# Mutating a minibinder against a bacterial phosphoesterase

An arginine stands out on a helix of the target, a bacterial phosphoesterase, offering both a charged tip and a long hydrocarbon stem. A tryptophan and a lysine share the site, which the starting design, an 84-residue minibinder, meets mainly with helices 3 and 4.

Target sequence: MSTRPFIGVVSDTHGYYDDALDELFAGAVRIVHAGDVGGLWVVSRLRELAPVTAVAGNVDLQDETLGLPWEAEARVGGRRVLVCHIGKSLMGRHDPVAEGYDLVVSGHSHKARVEWRDGTLFLNPGAAGRGRFGLPRTAALVELTDDGLEPRLVSLE

Starting binder sequence: RRISAREAFYLLRNIIMTEPPEEAKRKSFEAIEKLGNPSQKSRLLEAVDTARRIIEKAKEDGDDEDEVFDISSFEAQFLLRKFV

This is the structural model for those sequences.
């Protein structure tokens, strides 16, 4: 368990809440959900742990009751965070490095990815729903340190 | 005749996925007009062009048809929620 502040990052839950997230995100200063939430239940459970920043994904487009935005920004410990479910859509409307974002989160592909582009961290936490496509089930933690962001992908298997 | 939001979504998705730039702008504006009075016409036309370029980028990158379809759906819904 990290003693530093951290952001819990999850995506592509598709209506399933993995109970492992309760312990994984315990003590998070913020939880980011990068879309394809699949139901209000998932957001409600995450909100019991920390403030939630969530965006709509493709499966959420058909459920207007969620009321999720297409993109969201957050400031966490002086860091600027940008979230959009589809990375190509985000990159078509933003230049996050030039705009000064510290963390960019996307989902959709179900493929976990951690990539630095200059001083900006690009993160896909992978998918945390029921197993699909033969891909590993994952989430992420991003620690906020004096030296910068420290991401860690975590298996939910 | 007026159309529903659902009909407008399906028209927009097909338009931004398949039409060249000037036709996409014209047809998208017409589709939104059939739904209701569109706001911010010049910004809508710019947004349509941006959506098209996002989709074209996916095609150029070699994304498969299912991925291009998902992106097109996401962009069409953005246009409806932003400008209608």
């Amino acid at each position: 368990m990290s003693t530093r502040p951290f952001i819990g990052v999850v995506s592509d839950t598709h209506g399933y809440y993995d109970d492992a997230l309760d312990e994984l995100f315990a003590g998070a200063v913020r939880i980011v959900h990068a879309g394809d939430v699949g139901g209000l239940w998932v957001v409600s459970r995450l909100r019991e742990l920390a403030p939630v920043t969530a965006v709509a994904g493709n499966v959420d487009l058909q459920d207007e009751t969620l009321g999720l935005p297409w993109e969201a920004e957050a400031r966490v410990g002086g860091r600027r965070v940008l979230v959009c479910h589809i990375g190509k859509s985000l990159m078509g409307r933003h230049d996050p490095v030039a705009e000064g974002y510290d963390l960019v989160v996307s989902g959709h592909s179900h493929k976990a990815r951690v990539e630095w582009r200059d001083g900006t961290l690009f993160l896909n936490p992978g998918a945390a729903g029921r197993g699909r496509f033969g891909l590993p089930r994952t989430a992420a933690l991003v620690e906020l340190t004096d030296d910068g962001l420290e991401p860690r992908l975590v298996s939910l298997e | 005749r007026r159309i529903s939001a659902r009909e407008a979504f399906y028209l927009l998705r097909n338009i931004i996925m398949t039409e060249p730039p000037e036709e996409a702008k014209r047809k998208s504006f017409e589709a939104i007009e059939k739904l209701g009075n569109p706001s911010q016409k010049s910004r809508l036309l710019e947004a349509v062009d941006t959506a098209r370029r996002i989709i074209e980028k996916a095609k150029e990158d070699g994304d498969d048809e299912d991925e291009v379809f998902d992106i097109s759906s996401f962009e069409a819904q953005f246009l409806l929620r932003k400008f209608v």

All structures and binding outcomes here are computed predictions, not measurements. Each trial mutates the working design, meaning the best so far, and is compared with it. Residues belong to the binder unless identified as the target's.

## Trial 1

What does E75→M, in helix 4, do to binding?

Prediction: The modelled interaction gets much weaker. E75 hydrogen-bonds to target S89 and forms a salt bridge with target R93. Methionine has no carboxylate for either role, which probably explains why the variant finds no reliable binding position.

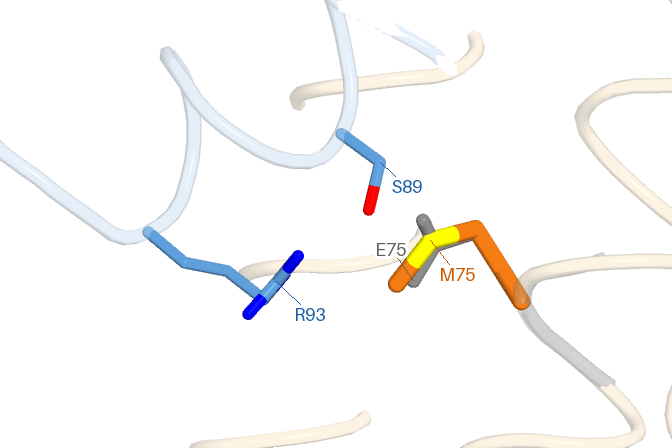
E75→M beside target S89 and R93, with the old side chain gray, the new one orange and target residues blue. These views use one predicted model apiece and draw its polar contacts as dashes; the text goes by what most predictions agree on, which may be fewer bonds.

## Trial 2

How do K41→I in helix 3 and F78→K in helix 4 fare together?

Prediction: They are expected to diminish binding sharply, and the binder's placement becomes uncertain. K41 has no consistent target contact, whereas F78 rests against target W70 and R93. Lysine there may repel the arginine, though neither mutation is tested alone.

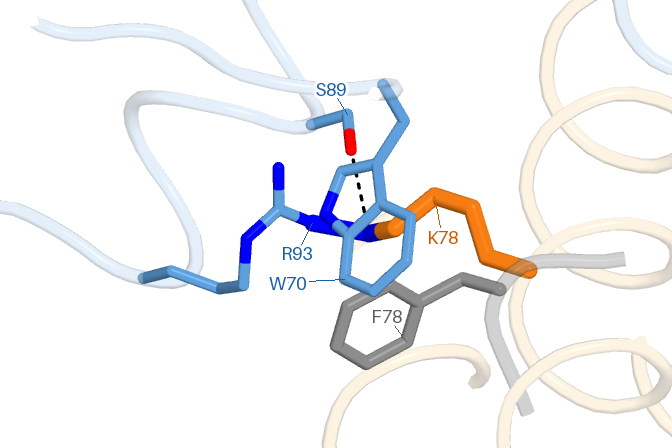
F78→K with target W70, S89 and R93.

## Trial 3

What happens when A58→E in helix 3 accompanies E75→L?

Prediction: Modelled binding is far weaker, with no dependable complex. A58 originally touches target K88. Glutamate might suit that lysine, but leucine cannot reproduce the polar bonds of E75 to target S89 and R93, a plausible cost.

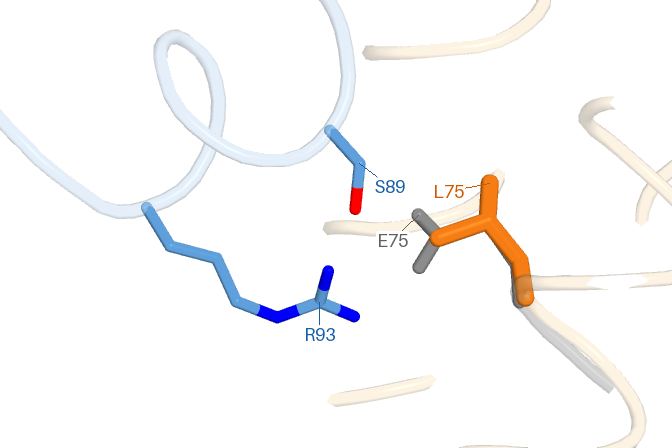
E75→L, overlaid on the earlier design's pose, near target S89 and R93.

## Trial 4

What follows from combining E75→M with Q77→P in helix 4?

Prediction: A large loss of binding is predicted, and no convincing arrangement emerges. Q77 normally lies against target L61 and W70. Proline may distort the helix, although E75→M is already very damaging alone.

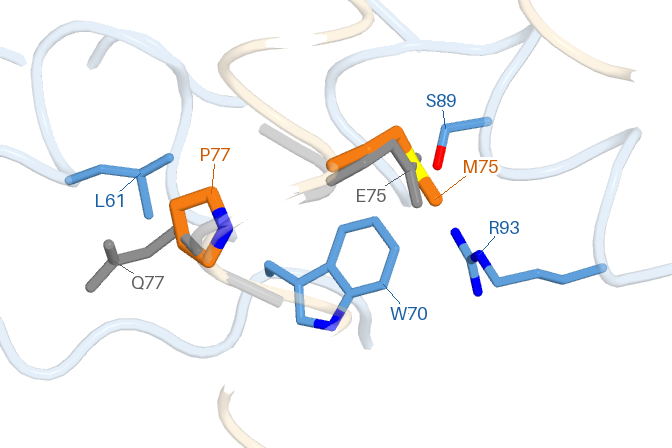
E75→M and Q77→P with target L61, W70, S89 and R93.

## Trial 5

How does I54→Y, in helix 3, affect the interaction?

Prediction: It becomes much weaker in the model, which cannot place the binder reliably. I54 fits against target K88, S89 and G92. Because glycine has no side chain, this packing runs close to the target backbone, probably leaving too little room for tyrosine.

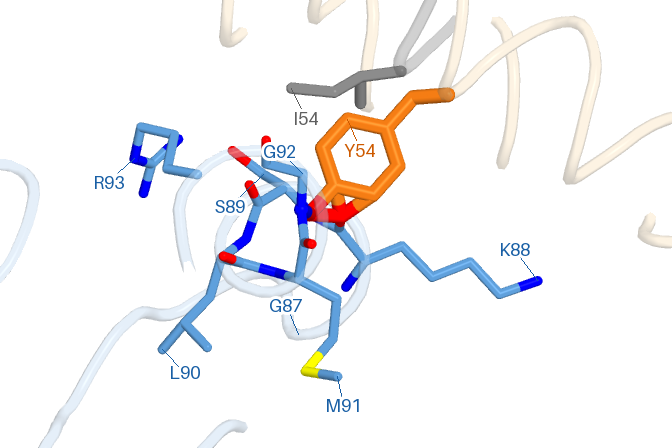
I54→Y beside the target stretch from G87 to R93.

## Trial 6

What is the effect of Q77→N with F78→D?

Prediction: The pair is predicted to diminish binding greatly. N77 still touches target L61 and W70, while D78 meets target W70 and forms a salt bridge with target R93. Elsewhere, R81 gains a hydrogen bond to the backbone of target L66, but F74 loses target L61 and K82 approaches the like charge of target R93. The new polar bonds apparently cannot offset reduced nonpolar packing and possible repulsion.

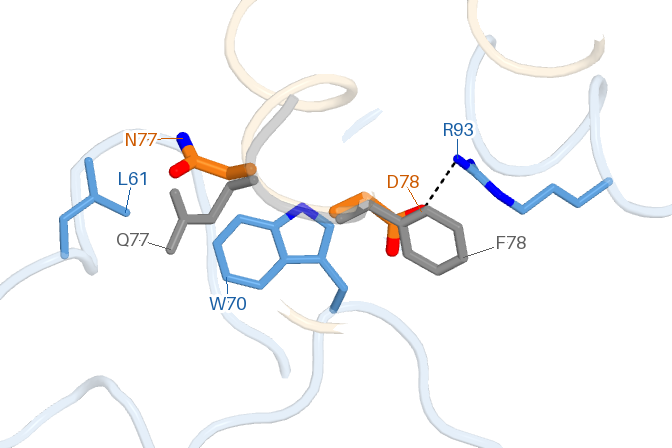
Q77→N and F78→D with target L61, W70 and R93.

## Trial 7

How does binding respond to T50→S in helix 3 and D63→E in the following loop?

Prediction: The modelled interaction gets weaker. Serine lacks threonine's methyl group and loses its packing against target R93. E63 keeps the salt bridge to target K88 and adds packing there, so the loss at position 50 is a plausible but unisolated cause.

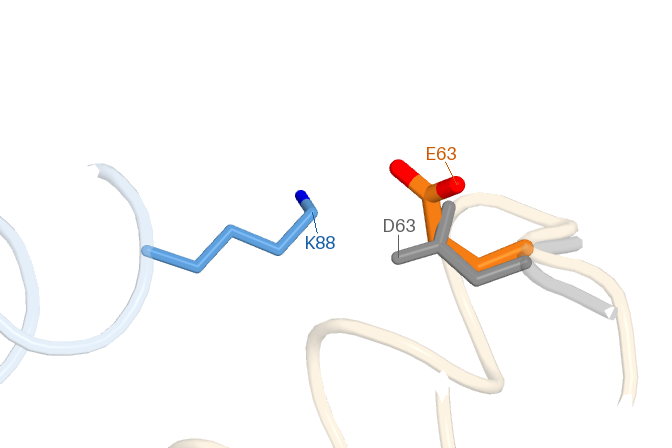
D63→E beside target K88.

## Trial 8

What do D70→E and Q77→L, both in helix 4, do?

Prediction: They are expected to diminish binding. E70 retains the backbone hydrogen bond with target N58 and the packing against target H108, adding a hydrogen bond to that histidine. L77 keeps target L61 but loses target W70, which may outweigh the added bond.

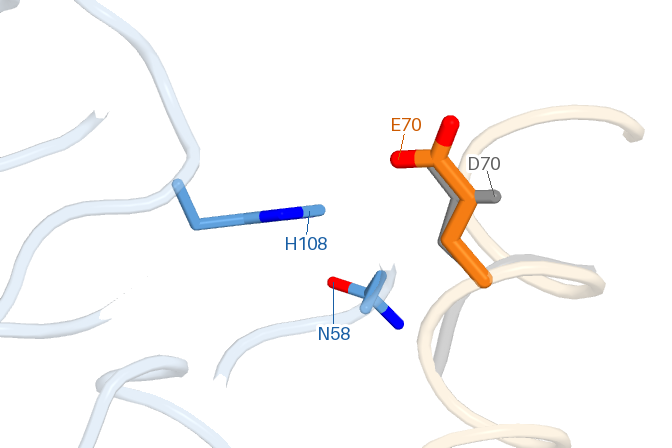
D70→E with target N58 and H108.

## Trial 9

What comes of R81→H, late in helix 4?

Prediction: Modelled binding is essentially unchanged, and the working design keeps R81. The arginine only grazes target L61 and W70, and histidine just brushes target L61, so little seems to be at stake.

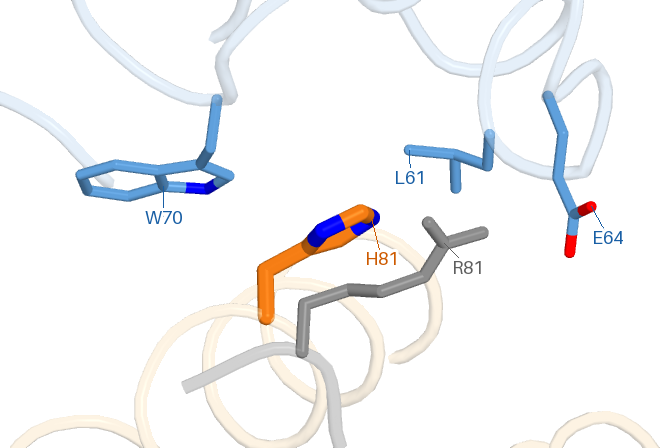
R81→H near target L61, E64 and W70.

## Trial 10

How does the design fare with M17→K in helix 1?

Prediction: Computed binding weakens severely, leaving no trustworthy complex. M17 has no lasting contact with the target, so the interface does not explain this. An effect on the binder's own fold is possible.

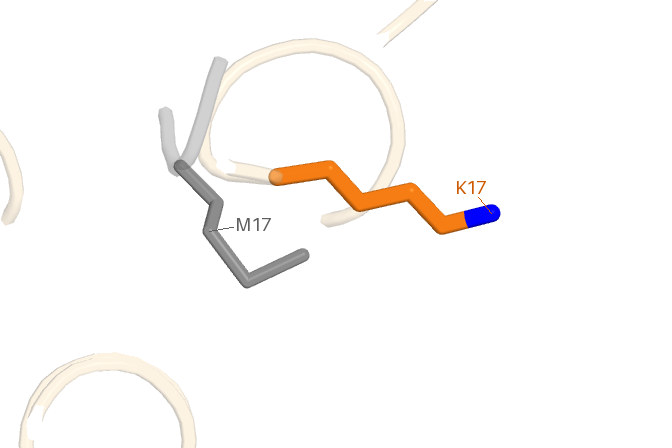
M17→K, overlaid on the earlier design's pose, with no target residue close enough to draw.

## Trial 11

What does F74→M, in helix 4, change?

Prediction: The modelled interaction gets far weaker. F74 nestles among target L61, W70, C84, H85, I86 and S89. Methionine reaches target G57 but gives up target L61, C84 and S89, and A58 parts from target K88. A flexible chain probably fills this pocket less well than a broad, rigid ring.

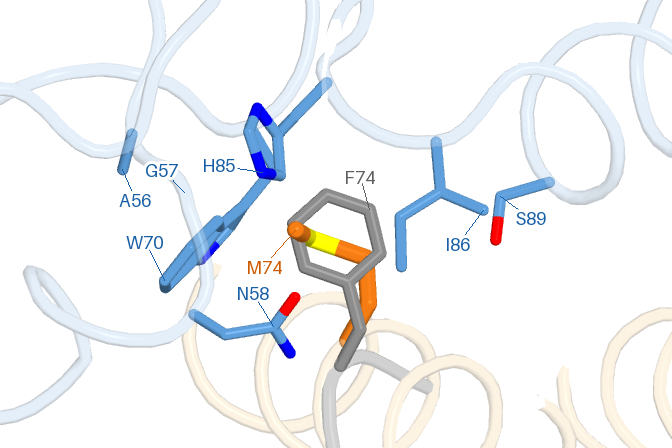
F74→M among target residues including G57, W70, H85, I86 and S89.

## Trial 12

What results from D61→G in helix 3 together with E75→R?

Prediction: Binding is predicted to fall steeply, and the docking becomes uncertain. The mutations remove the acids that pair with target K88 and R93, respectively. R75 may also repel the target arginine, but these effects cannot be separated.

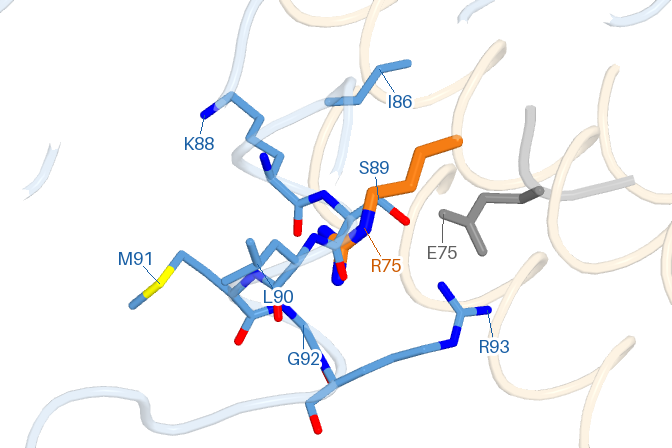
E75→R, overlaid on the earlier design's pose, near target K88, S89 and R93.

## Trial 13

How do A58→L and E75→D act together?

Prediction: The computed interaction is much weaker, without a well-defined binding position. Aspartate preserves the charge of E75 but may be too short to bridge target S89 and R93. Alternatively, leucine may crowd target K88 where alanine fits.

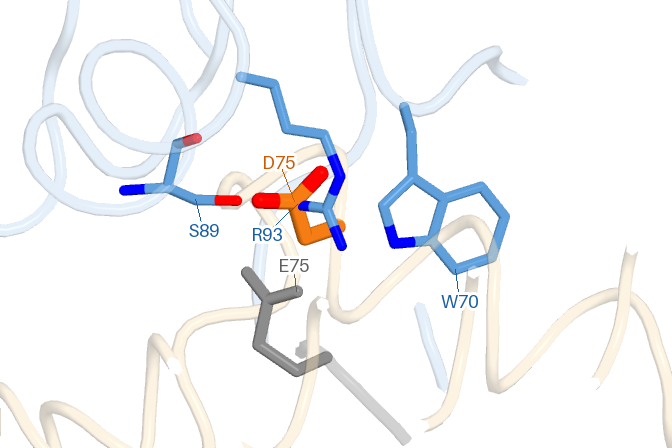
E75→D, overlaid on the earlier design's pose, with target W70, S89 and R93.

## Trial 14

What is the outcome of F78→I?

Prediction: This mutation is predicted to boost binding, and it enters the working design. Like phenylalanine, isoleucine lies against target W70 and R93, although F74 now loses its contact with that tryptophan. The contacts alone do not explain the gain; a compact, branched hydrophobic group may simply fit better.

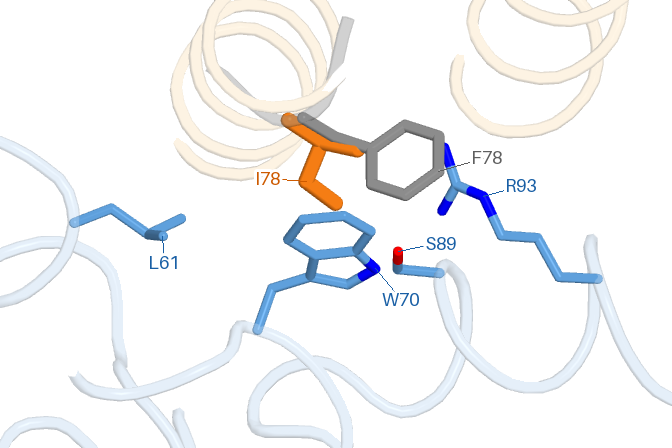
F78→I with target L61, W70, S89 and R93.

## Trial 15

What happens with I71→L and I78→M, both in helix 4?

Prediction: Modelled binding gets weaker, so both isoleucines stay. Position 71 trades target I86 for target S89 while keeping target K88, and M78 retains target W70 and R93. I54 gains packing against target R93, as does D63 against target K88. Side-chain shape may matter more than these additions, though either mutation could be responsible.

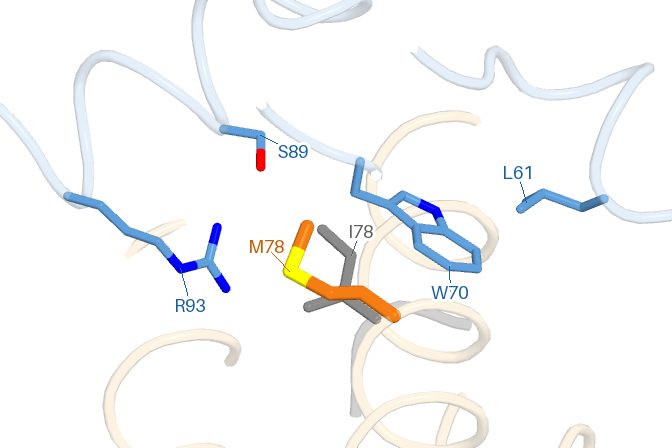
I78→M near target L61, W70, S89 and R93.

## Trial 16

How does I78→D compare with the working design?

Prediction: It is expected to diminish binding drastically, and no reliable complex is found. Aspartate could attract target R93, but offers little of the nonpolar surface that isoleucine lays against target W70 and R93. Together with trial 6, this suggests that packing matters more here than charge pairing.

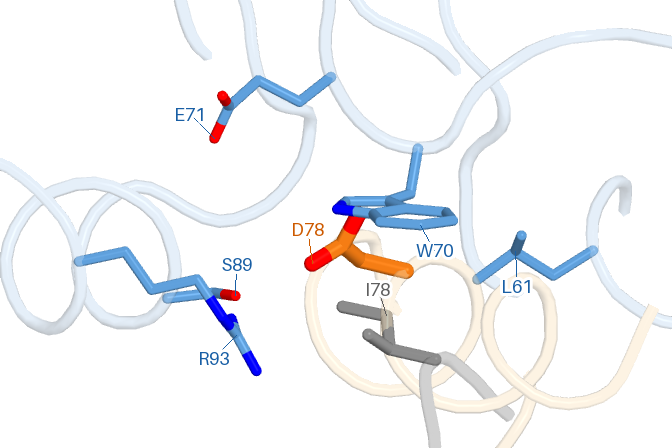
I78→D, overlaid on the earlier design's pose, near target W70, E71 and R93.

## Trial 17

What do A5→R in helix 1 and A51→S in helix 3 do together?

Prediction: The modelled interaction gets stronger, and both mutations are kept. Neither alanine has a consistent target contact. R5 now rests against target E64 and forms a salt bridge with it, while S51 hydrogen-bonds to target R93. These additions seem to outweigh the lost contact between A58 and target K88, but their separate contributions are unknown.

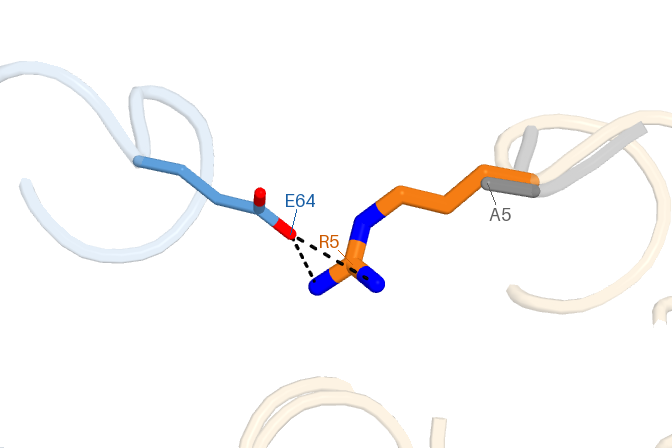
A5→R beside target E64.

## What this target wants from a binder

The best design overall carries A5→R, A51→S and F78→I. It is predicted to bind more strongly than the start, with a confidently modelled interface.

Final binder sequence: RRISRREAFYLLRNIIMTEPPEEAKRKSFEAIEKLGNPSQKSRLLEAVDTSRRIIEKAKEDGDDEDEVFDISSFEAQILLRKFV

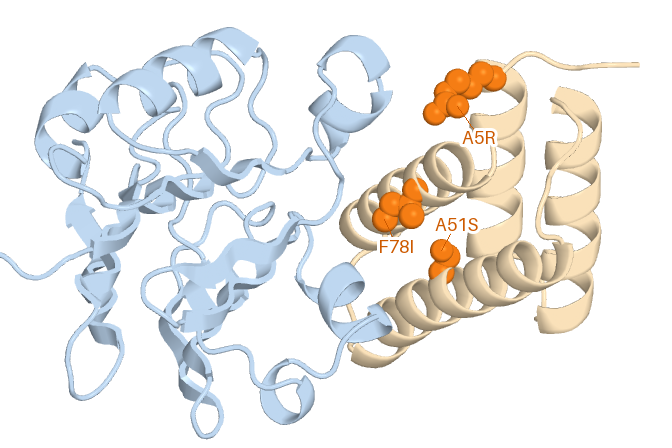
The final complex, with the target pale blue, the binder pale orange and side chains that differ from the start as orange spheres.

The predictions favor a nonpolar core on helices 3 and 4: an aromatic ring at position 74 beside target C84, H85 and I86, isoleucine at 78 against target W70 and R93, and compact branched residues at 54 and 71.

Around this core, they favor complementary polar groups. Glutamate at 75 links target S89 and R93, D61 and D63 pair with target K88, and E67 and D70 meet target H108. T50 and Q77 supply further packing, while R5 and S51, favored as a pair, reach target E64 and R93.

The predictions argue against replacing E75 or F74, putting a charge at 78, placing a bulky ring at 54, or introducing lysine at 17. They also suggest that an extra polar bond is a poor trade when it costs packing in the core.